The target is a bacterial protein containing a uroporphyrinogen decarboxylase (URO-D) domain. Its binding site spans helical surfaces and neighbouring loops, and the binder is an 88-residue minibinder. All structures and binding outcomes here come from computation, not from experiment.

Target sequence: MTKLTPIERVKRFFNREPVDKMPFFTGMGMVLFPAISKLGYKFPTIHRNAERLAYSGVESARMFNLDSVVIPYDMCWESEALGNKISLYEDSADILYPTIPTKKWQELSQVDITQHDIDHIMDKYPMNLIPKAIKIAKKEAPELALGAWQLGPFTQCGQTIELDKVLKAVFKERKRVEDILDKFSDMIINIGKALIDAGADFITLREPGVAADLLSPKTFKDLIQPRLTRILKAWRSPKVLHICGSTDPIAEMMWEVVKDSGAQAISFDIKNNLLESRKKLGNDAIILGNYDVFKLPCAEETTVEQAIEGIKKNVDSSVDAVWPGCDLWPAIKSENFKAMEKTAREYKTGPTPAVGRL

Starting binder sequence: VKNVPPDKLIERLDDIEEVAKDELKDDDQLRWLIKVSAEEIKEAAKAVKNGEMSQEELNELREKRAELVDFIAPDSAVAKRFTYAMRN

The two are predicted to dock like this:
Amino acid sequence: MTKLTPIERVKRFFNREPVDKMPFFTGMGMVLFPAISKLGYKFPTIHRNAERLAYSGVESARMFNLDSVVIPYDMCWESEALGNKISLYEDSADILYPTIPTKKWQELSQVDITQHDIDHIMDKYPMNLIPKAIKIAKKEAPELALGAWQLGPFTQCGQTIELDKVLKAVFKERKRVEDILDKFSDMIINIGKALIDAGADFITLREPGVAADLLSPKTFKDLIQPRLTRILKAWRSPKVLHICGSTDPIAEMMWEVVKDSGAQAISFDIKNNLLESRKKLGNDAIILGNYDVFKLPCAEETTVEQAIEGIKKNVDSSVDAVWPGCDLWPAIKSENFKAMEKTAREYKTGPTPAVGRL
Amino acid sequence: VKNVPPDKLIERLDDIEEVAKDELKDDDQLRWLIKVSAEEIKEAAKAVKNGEMSQEELNELREKRAELVDFIAPDSAVAKRFTYAMRN
Repeated sequence: MTKLTPIERVKRFFNREPVDKMPFFTGMGMVLFPAISKLGYKFPTIHRNAERLAYSGVESARMFNLDSVVIPYDMCWESEALGNKISLYEDSADILYPTIPTKKWQELSQVDITQHDIDHIMDKYPMNLIPKAIKIAKKEAPELALGAWQLGPFTQCGQTIELDKVLKAVFKERKRVEDILDKFSDMIINIGKALIDAGADFITLREPGVAADLLSPKTFKDLIQPRLTRILKAWRSPKVLHICGSTDPIAEMMWEVVKDSGAQAISFDIKNNLLESRKKLGNDAIILGNYDVFKLPCAEETTVEQAIEGIKKNVDSSVDAVWPGCDLWPAIKSENFKAMEKTAREYKTGPTPAVGRL
Repeated sequence: VKNVPPDKLIERLDDIEEVAKDELKDDDQLRWLIKVSAEEIKEAAKAVKNGEMSQEELNELREKRAELVDFIAPDSAVAKRFTYAMRN
């Protein structure tokens, strides 16, 4: 039996080539508190330091036998680059991510994304730290797959303007929303290209703000789908679409984005019926997801046996690989997460996945 | 917000969803927002009945959805009916 390295396994997986075992990885930021603690870092100090970004991801992957390192971890990078003040909390010993206490723009008419911003956002702080961290991680752990990711244009708009105002503008100022989303899309295209050029082995487009919890399927089709397709089409493969939240009503449109853009895979969150999605999308769809990011790995009451059973159910939902449903909470219980990894790799799938085994 | 028996809250939301089908037939996004908001709150109300969620958690969710709907569509009669049902 040919044993693949993590990076070989992930590359073959996305190329639809047979793999030796299910890859255990994600396309979302993955940092685990036991690894941070071992490194002696305070958690909030990892987010704006290229070395700490890289070593935190590598140690997390090595400690828990992950196939990927995925950088970065918070969602405030682009907003900060556009001039939003963020809070880093670097004096705290708690698990705290950066936040945006007050958004720079109060109304859509105030949004000012220049062509200079679009062309140069990767040249300066804070964005320039991400390529540096990628290069450090690639040098430190060349055997691991390096994942990058970007928030989609609707979610990034909600990071710079209050989301409820963006949602209201969908009704009242549709053309202005479209223009702003196009500028964000241009920016996101350039960022993703730079992360790929820095050494990312795959990239995930993440768009949680467009889930069916808020936007109708028609609004998704008219406003969101064309822009996600354009962004993914501009990036080199392998590339993945992930939307956190309730997406069963838009699953077929998400698959259209994947097919029309030349992307490789689709990823779903916990509240979605993956067996029904497999039925609708067919056996050729690479489906990723969707275990509960807190209940299985983190919750105090969840036994190792319950975490194992959760992963078995996830595999039985006809995924090609288990991914977390959304961002994993870092304070995992090590015994639970190690058992989850072992189970994902060893448990025989029920329904036929799209990617074969060697 | 005022405590409301879970079964009464569910009944109100069923009625509002039925009204929304007709009165918001040409407003796809608002009709959708009312529908998914009602579904979320009905699920929470069932959880309260089963002892799986507190009344306080339900009340917080009711106010969150009322605030969003009120902000999005302050002039819609269906939206006003929804926000009134959530707060009273």

On the target, a helical stretch presents hydrophobic L167 and F171 among charged D164, K165 and K168. Beside it, the loop from A212 to S216 offers backbone groups for hydrogen bonding.

Q: How does the starting binder fare with V to Y at position 36, in helix 2?

A: This candidate scores far above it and becomes the best design so far. Valine touches only target D213, whereas tyrosine also reaches A212 and S246 and hydrogen-bonds to the latter. The longer side chain probably bridges these loops well enough to outweigh a lost contact between binder W32 and target L215.

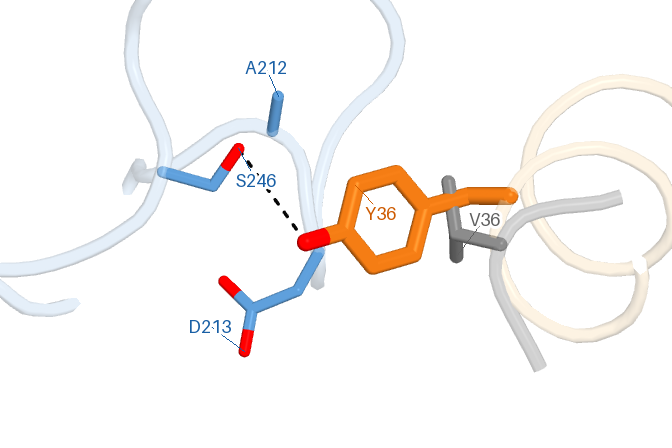
V to Y at position 36 beside target A212, D213 and S246, with the old side chain gray, the new one orange and target residues blue. Here and below, any dashes link polar atoms that lie close in one sampled model; a bond that most other predictions lack is treated as absent in the text.

Q: What follows from adding F to Y at position 71 and I to V at position 72, both in helix 3?

A: The candidate is a better predicted binder, and both substitutions are carried forward. Tyrosine lies against target D164, K165 and K168, as phenylalanine does, and its hydroxyl may suit those charged neighbours. Valine meets target L167, K168 and F171. Isoleucine meets only F171 in the preceding model, although it reaches them all in the starting one. Neither substitution can be credited alone.

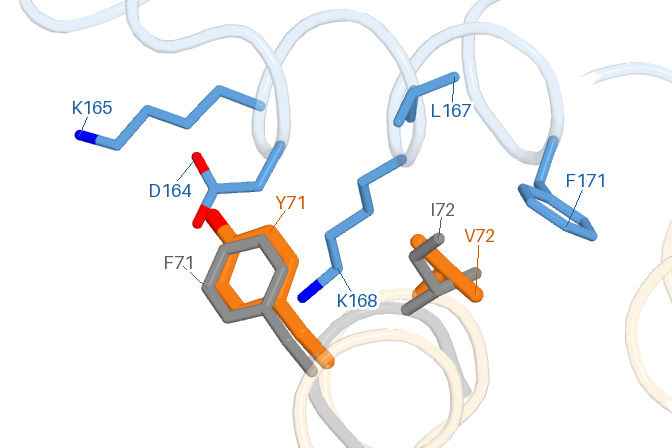
F to Y at position 71 and I to V at position 72, with target D164, K165, L167, K168 and F171.

Q: What does T to V at position 83, in helix 4, do?

A: It scores far below the best design so far. Neither residue has a lasting contact with the target, yet binder Y71 loses target K165 and binder V72 loses target L167. Removing the hydroxyl may act through the binder's own structure, but the contacts do not show how.

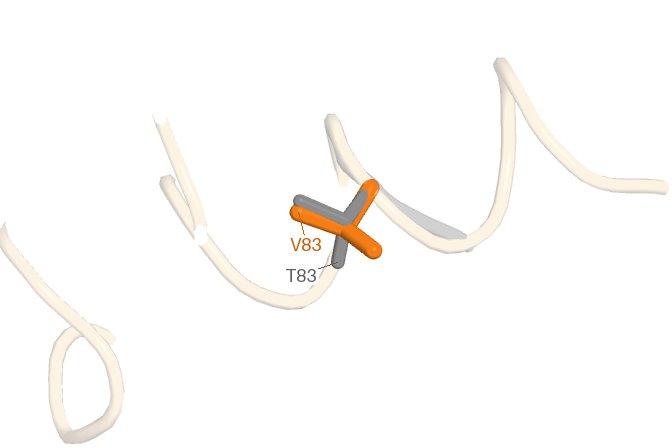
T to V at position 83, with the old binder laid onto the new pose and no target residue close enough to draw.

Q: Suppose E to L at position 40, in helix 2, accompanies R to V at position 62, in helix 3. What happens?

A: The candidate comes out far behind in the prediction and cannot be placed reliably on the target. Neither original residue consistently touches the target. Trading charged side chains for hydrophobic ones might disturb the binder's helices, though the cause remains unclear.

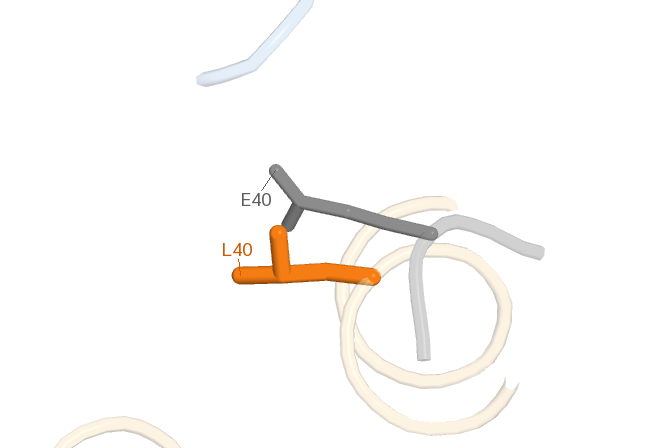
E to L at position 40, with no target residue near enough to draw.

Q: How do two loop substitutions, D to E at position 27 and D to E at position 75, compare?

A: Together they come out ahead in the prediction and join the best design so far. Each keeps its negative charge and adds a methylene group. Binder D27 only grazes target F171, while D75 and both new glutamates have no regular target partner, so the contacts leave this gain unexplained.

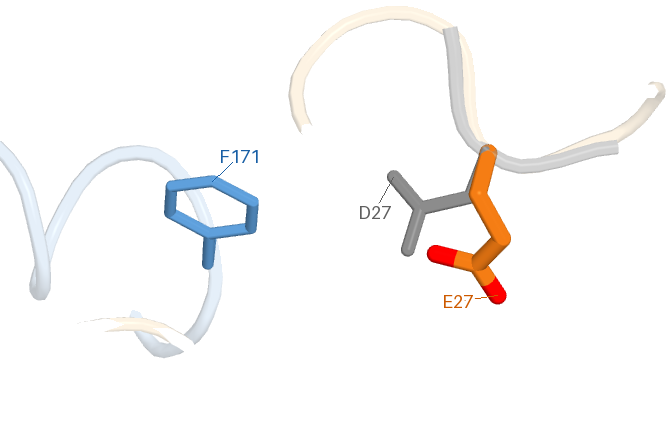
D to E at position 27, with target F171.

Q: What is the effect of Q to Y at position 29, in helix 2?

A: The result is a far poorer predicted binder, with no dependable bound arrangement. Glutamine rests against target F171 and L215 and hydrogen-bonds to the L214 and S216 backbone and the S216 and T219 side chains. A bulky ring probably cannot reproduce the donor and acceptor geometry of that amide.

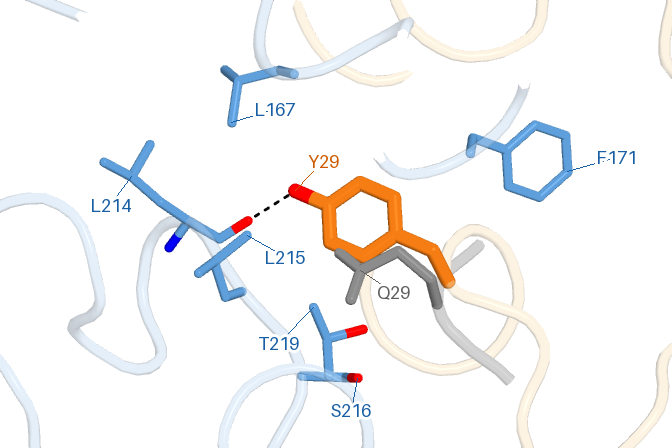
Q to Y at position 29, among target L167, F171, L214, L215, S216 and T219.

Q: Where does a candidate with L to A at position 30, in helix 2, and R to K at position 65, in helix 3, stand?

A: It scores far below the best design so far. Alanine gives up leucine's contact with target F171, and lysine merely brushes target D213, whose backbone accepts a hydrogen bond from arginine. Binder W32 and Y71 also lose hydrogen bonds to target L215 and K168, respectively. Either shortened side chain could be responsible.

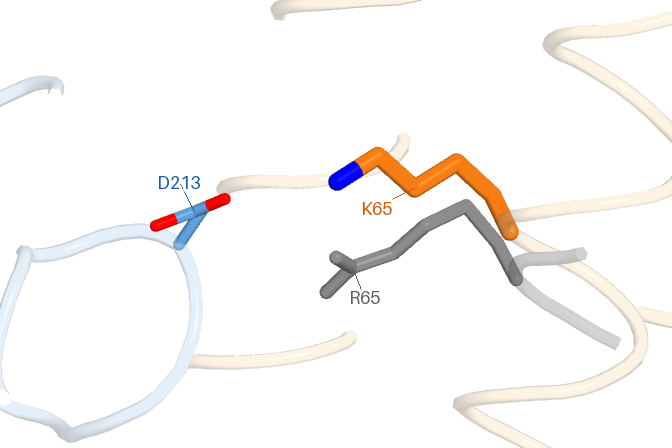
R to K at position 65, with target D213.

Q: What if helix 2 takes both W to L at position 32 and Y to N at position 36?

A: The pair falls far behind in the prediction, and its placement on the target is uncertain. Tryptophan hydrogen-bonds to the target backbone at A212 and L215 and lies against S216, P217 and P249, while tyrosine covers A212, D213 and S246. The smaller replacements probably cannot span this surface, though their effects are not separated.

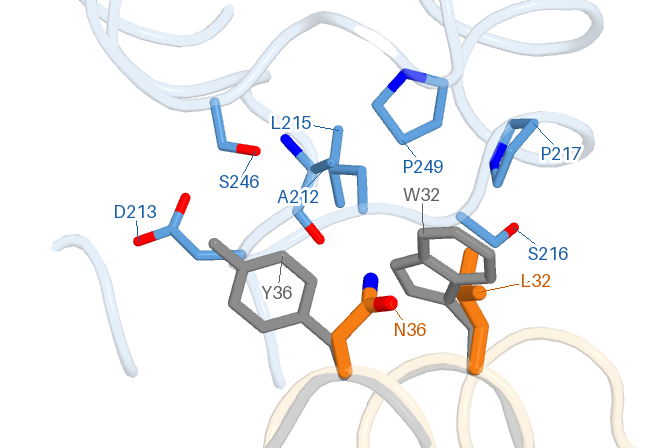
W to L at position 32 and Y to N at position 36, laid onto the earlier design's pose, with target A212, D213, L215, S216, P217, S246 and P249.

Q: How does Q to S at position 29 fare alongside L to M at position 33, a helical turn away?

A: This candidate is a much poorer predicted binder. Serine keeps contact with target F171 and a hydrogen bond to T219, but seems too short for glutamine's bonds to L214 and S216. Methionine meets target F171, whereas leucine skims D213 and L214. Binder W32 also loses its bond to target L215. The thinner polar network is a plausible cause, but methionine may contribute.

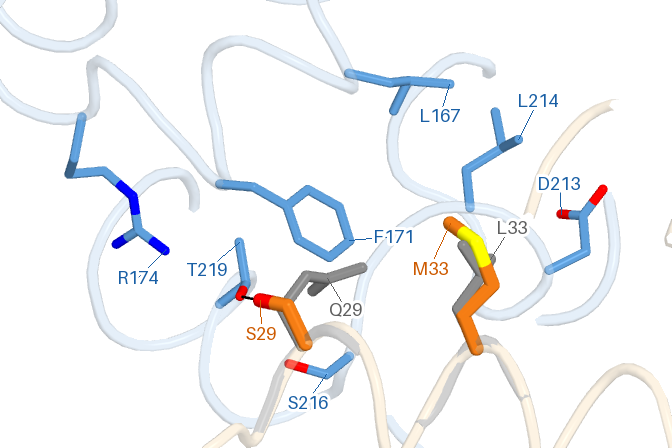
Q to S at position 29 and L to M at position 33, with target residues including F171, D213, L214, S216 and T219.

Q: What comes of D to E at position 28 with Y to R at position 36, both in helix 2?

A: The candidate scores far below the best design so far. Glutamate preserves aspartate's hydrogen bond to target S216 and its contact with K218. Arginine gains a salt bridge to target D213 and a bond to the A212 backbone, but lacks tyrosine's contact with S246. These polar gains may not repay the loss of the ring, although the longer glutamate could also carry a cost.

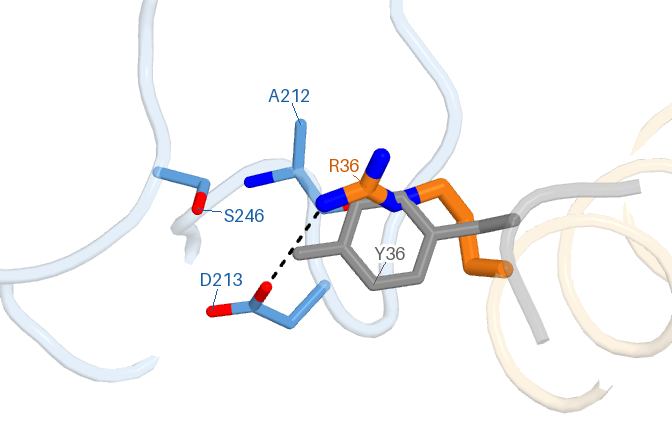
Y to R at position 36, with target A212, D213 and S246.

Q: Consider L to F at position 30 and V to I at position 72. How do they compare?

A: They come out far behind in the prediction. Position 30 still touches target F171, and position 72 still touches L167, K168 and F171, so the contacts offer no clear explanation. Two larger side chains might crowd the space around F171.

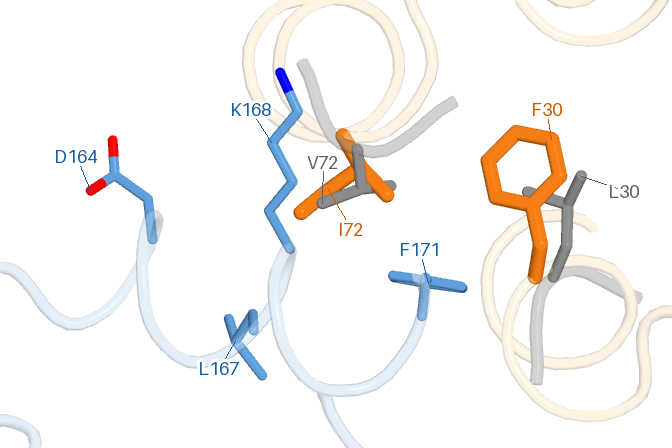
V to I at position 72 and L to F at position 30, with target D164, L167, K168 and F171.

Q: What does Q to D at position 29 do?

A: It makes a far poorer predicted binder. Aspartate forms a salt bridge with target R174 and still hydrogen-bonds to S216 and T219, but loses glutamine's bonds to the target backbone. Binder D28, L30 and W32 each shed an interaction too. The shorter carboxylate cannot donate hydrogen bonds, which probably matters more here than the new charge pair.

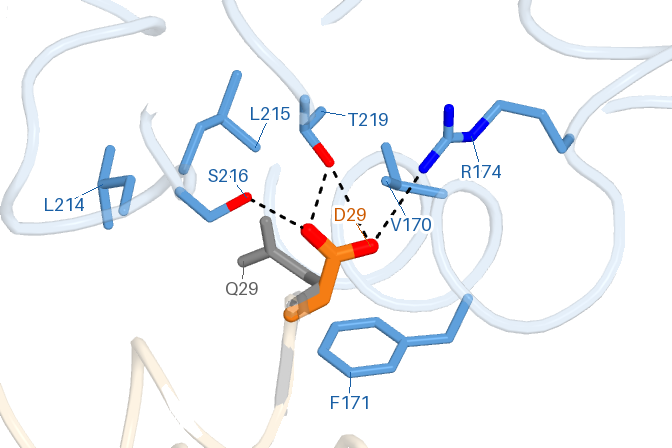
Q to D at position 29, with target V170, F171, R174, L214, L215, S216 and T219.

Q: What results from L to T at position 30 combined with Y to A at position 36?

A: The candidate scores far below the best design so far and yields no trustworthy model of the complex. Leucine normally meets target F171, and tyrosine meets A212, D213 and S246. Shrinking both probably removes packing surface from both parts of the site.

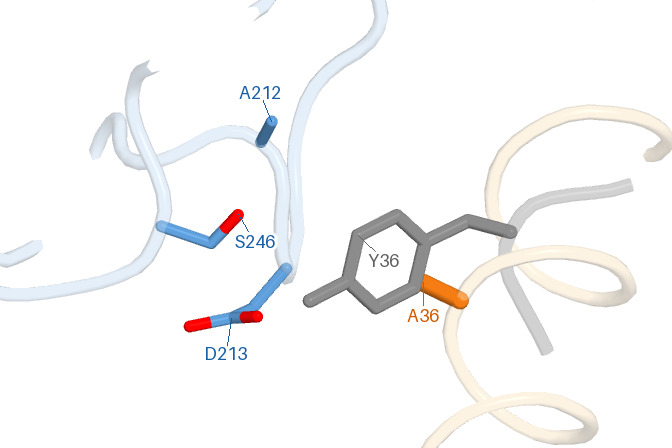
Y to A at position 36, with target A212, D213 and S246.

Q: How does P to E at position 74, in a binder loop, turn out?

A: It comes out behind in the prediction. Proline has no persistent target contact, and glutamate only grazes target K172. Binder Y71 loses its contact with target K165 and its backbone hydrogen bond to K168, suggesting that proline's rigidity helps position the end of helix 3.

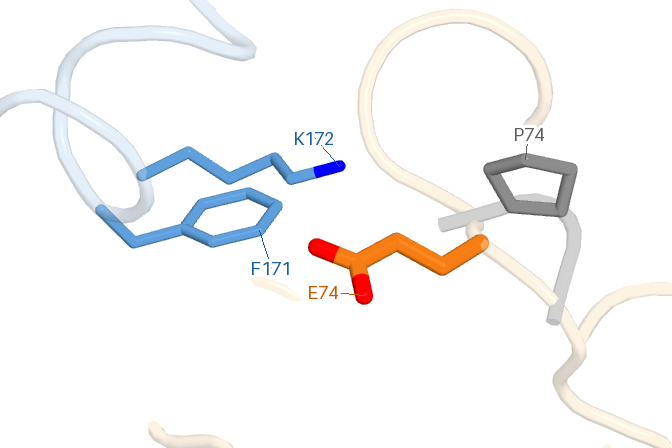
P to E at position 74, with target F171 and K172.

Q: What about Y to I at position 36 together with R to K at position 65?

A: This is a much poorer predicted binder. Isoleucine retains target D213 but misses A212 and S246, and lysine loses arginine's hydrogen bond to the D213 backbone. Either loss, or both, may loosen the modelled hold on this loop.

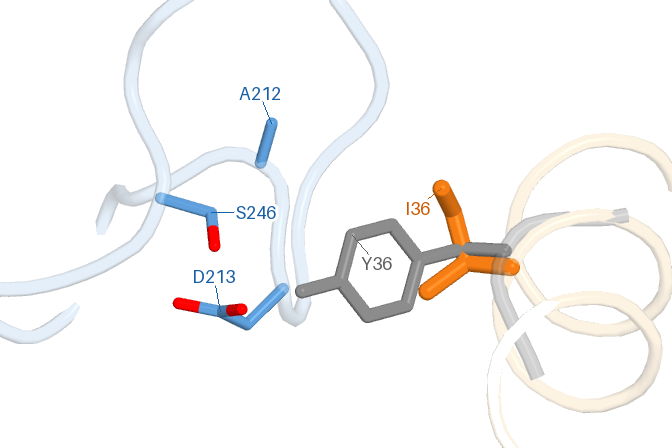
Y to I at position 36, with target A212, D213 and S246.

The best design overall is the fifth candidate, which scores far above the start. It carries V to Y at position 36, F to Y at position 71, I to V at position 72, and D to E at positions 27 and 75.

Final binder sequence: VKNVPPDKLIERLDDIEEVAKDELKDEDQLRWLIKYSAEEIKEAAKAVKNGEMSQEELNELREKRAELVDYVAPESAVAKRFTYAMRN

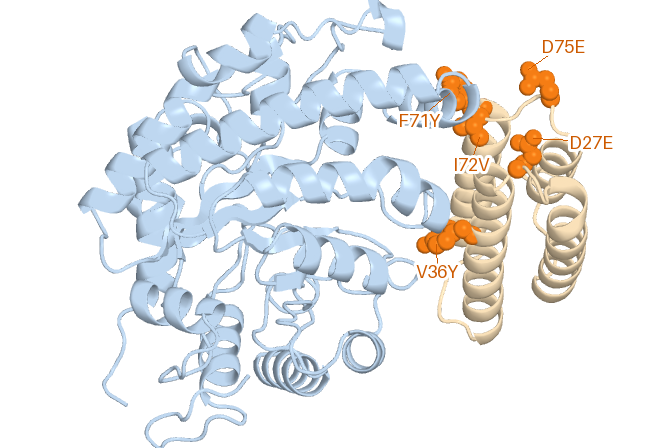
The whole final complex, with the target pale blue, the binder pale orange and side chains that differ from the start as orange spheres.

The predictions favor a binder whose helix 2 engages the target's A212 to S216 loop through a glutamine amide at position 29 and large aromatics at positions 32 and 36. Binder D28 and R65 add hydrogen bonds to that loop. Against the target's helical stretch, they favor moderately sized aliphatic residues, binder L30, L68 and V72, around target L167 and F171, with binder Y71 beside the charged residues. Several of these preferences rest on paired substitutions or on contacts alone.

The predictions disfavor replacing binder Q29 or Y36, even when a salt bridge appears in return. They also favor keeping binder P74 and T83, which matter despite having no regular contact with the target.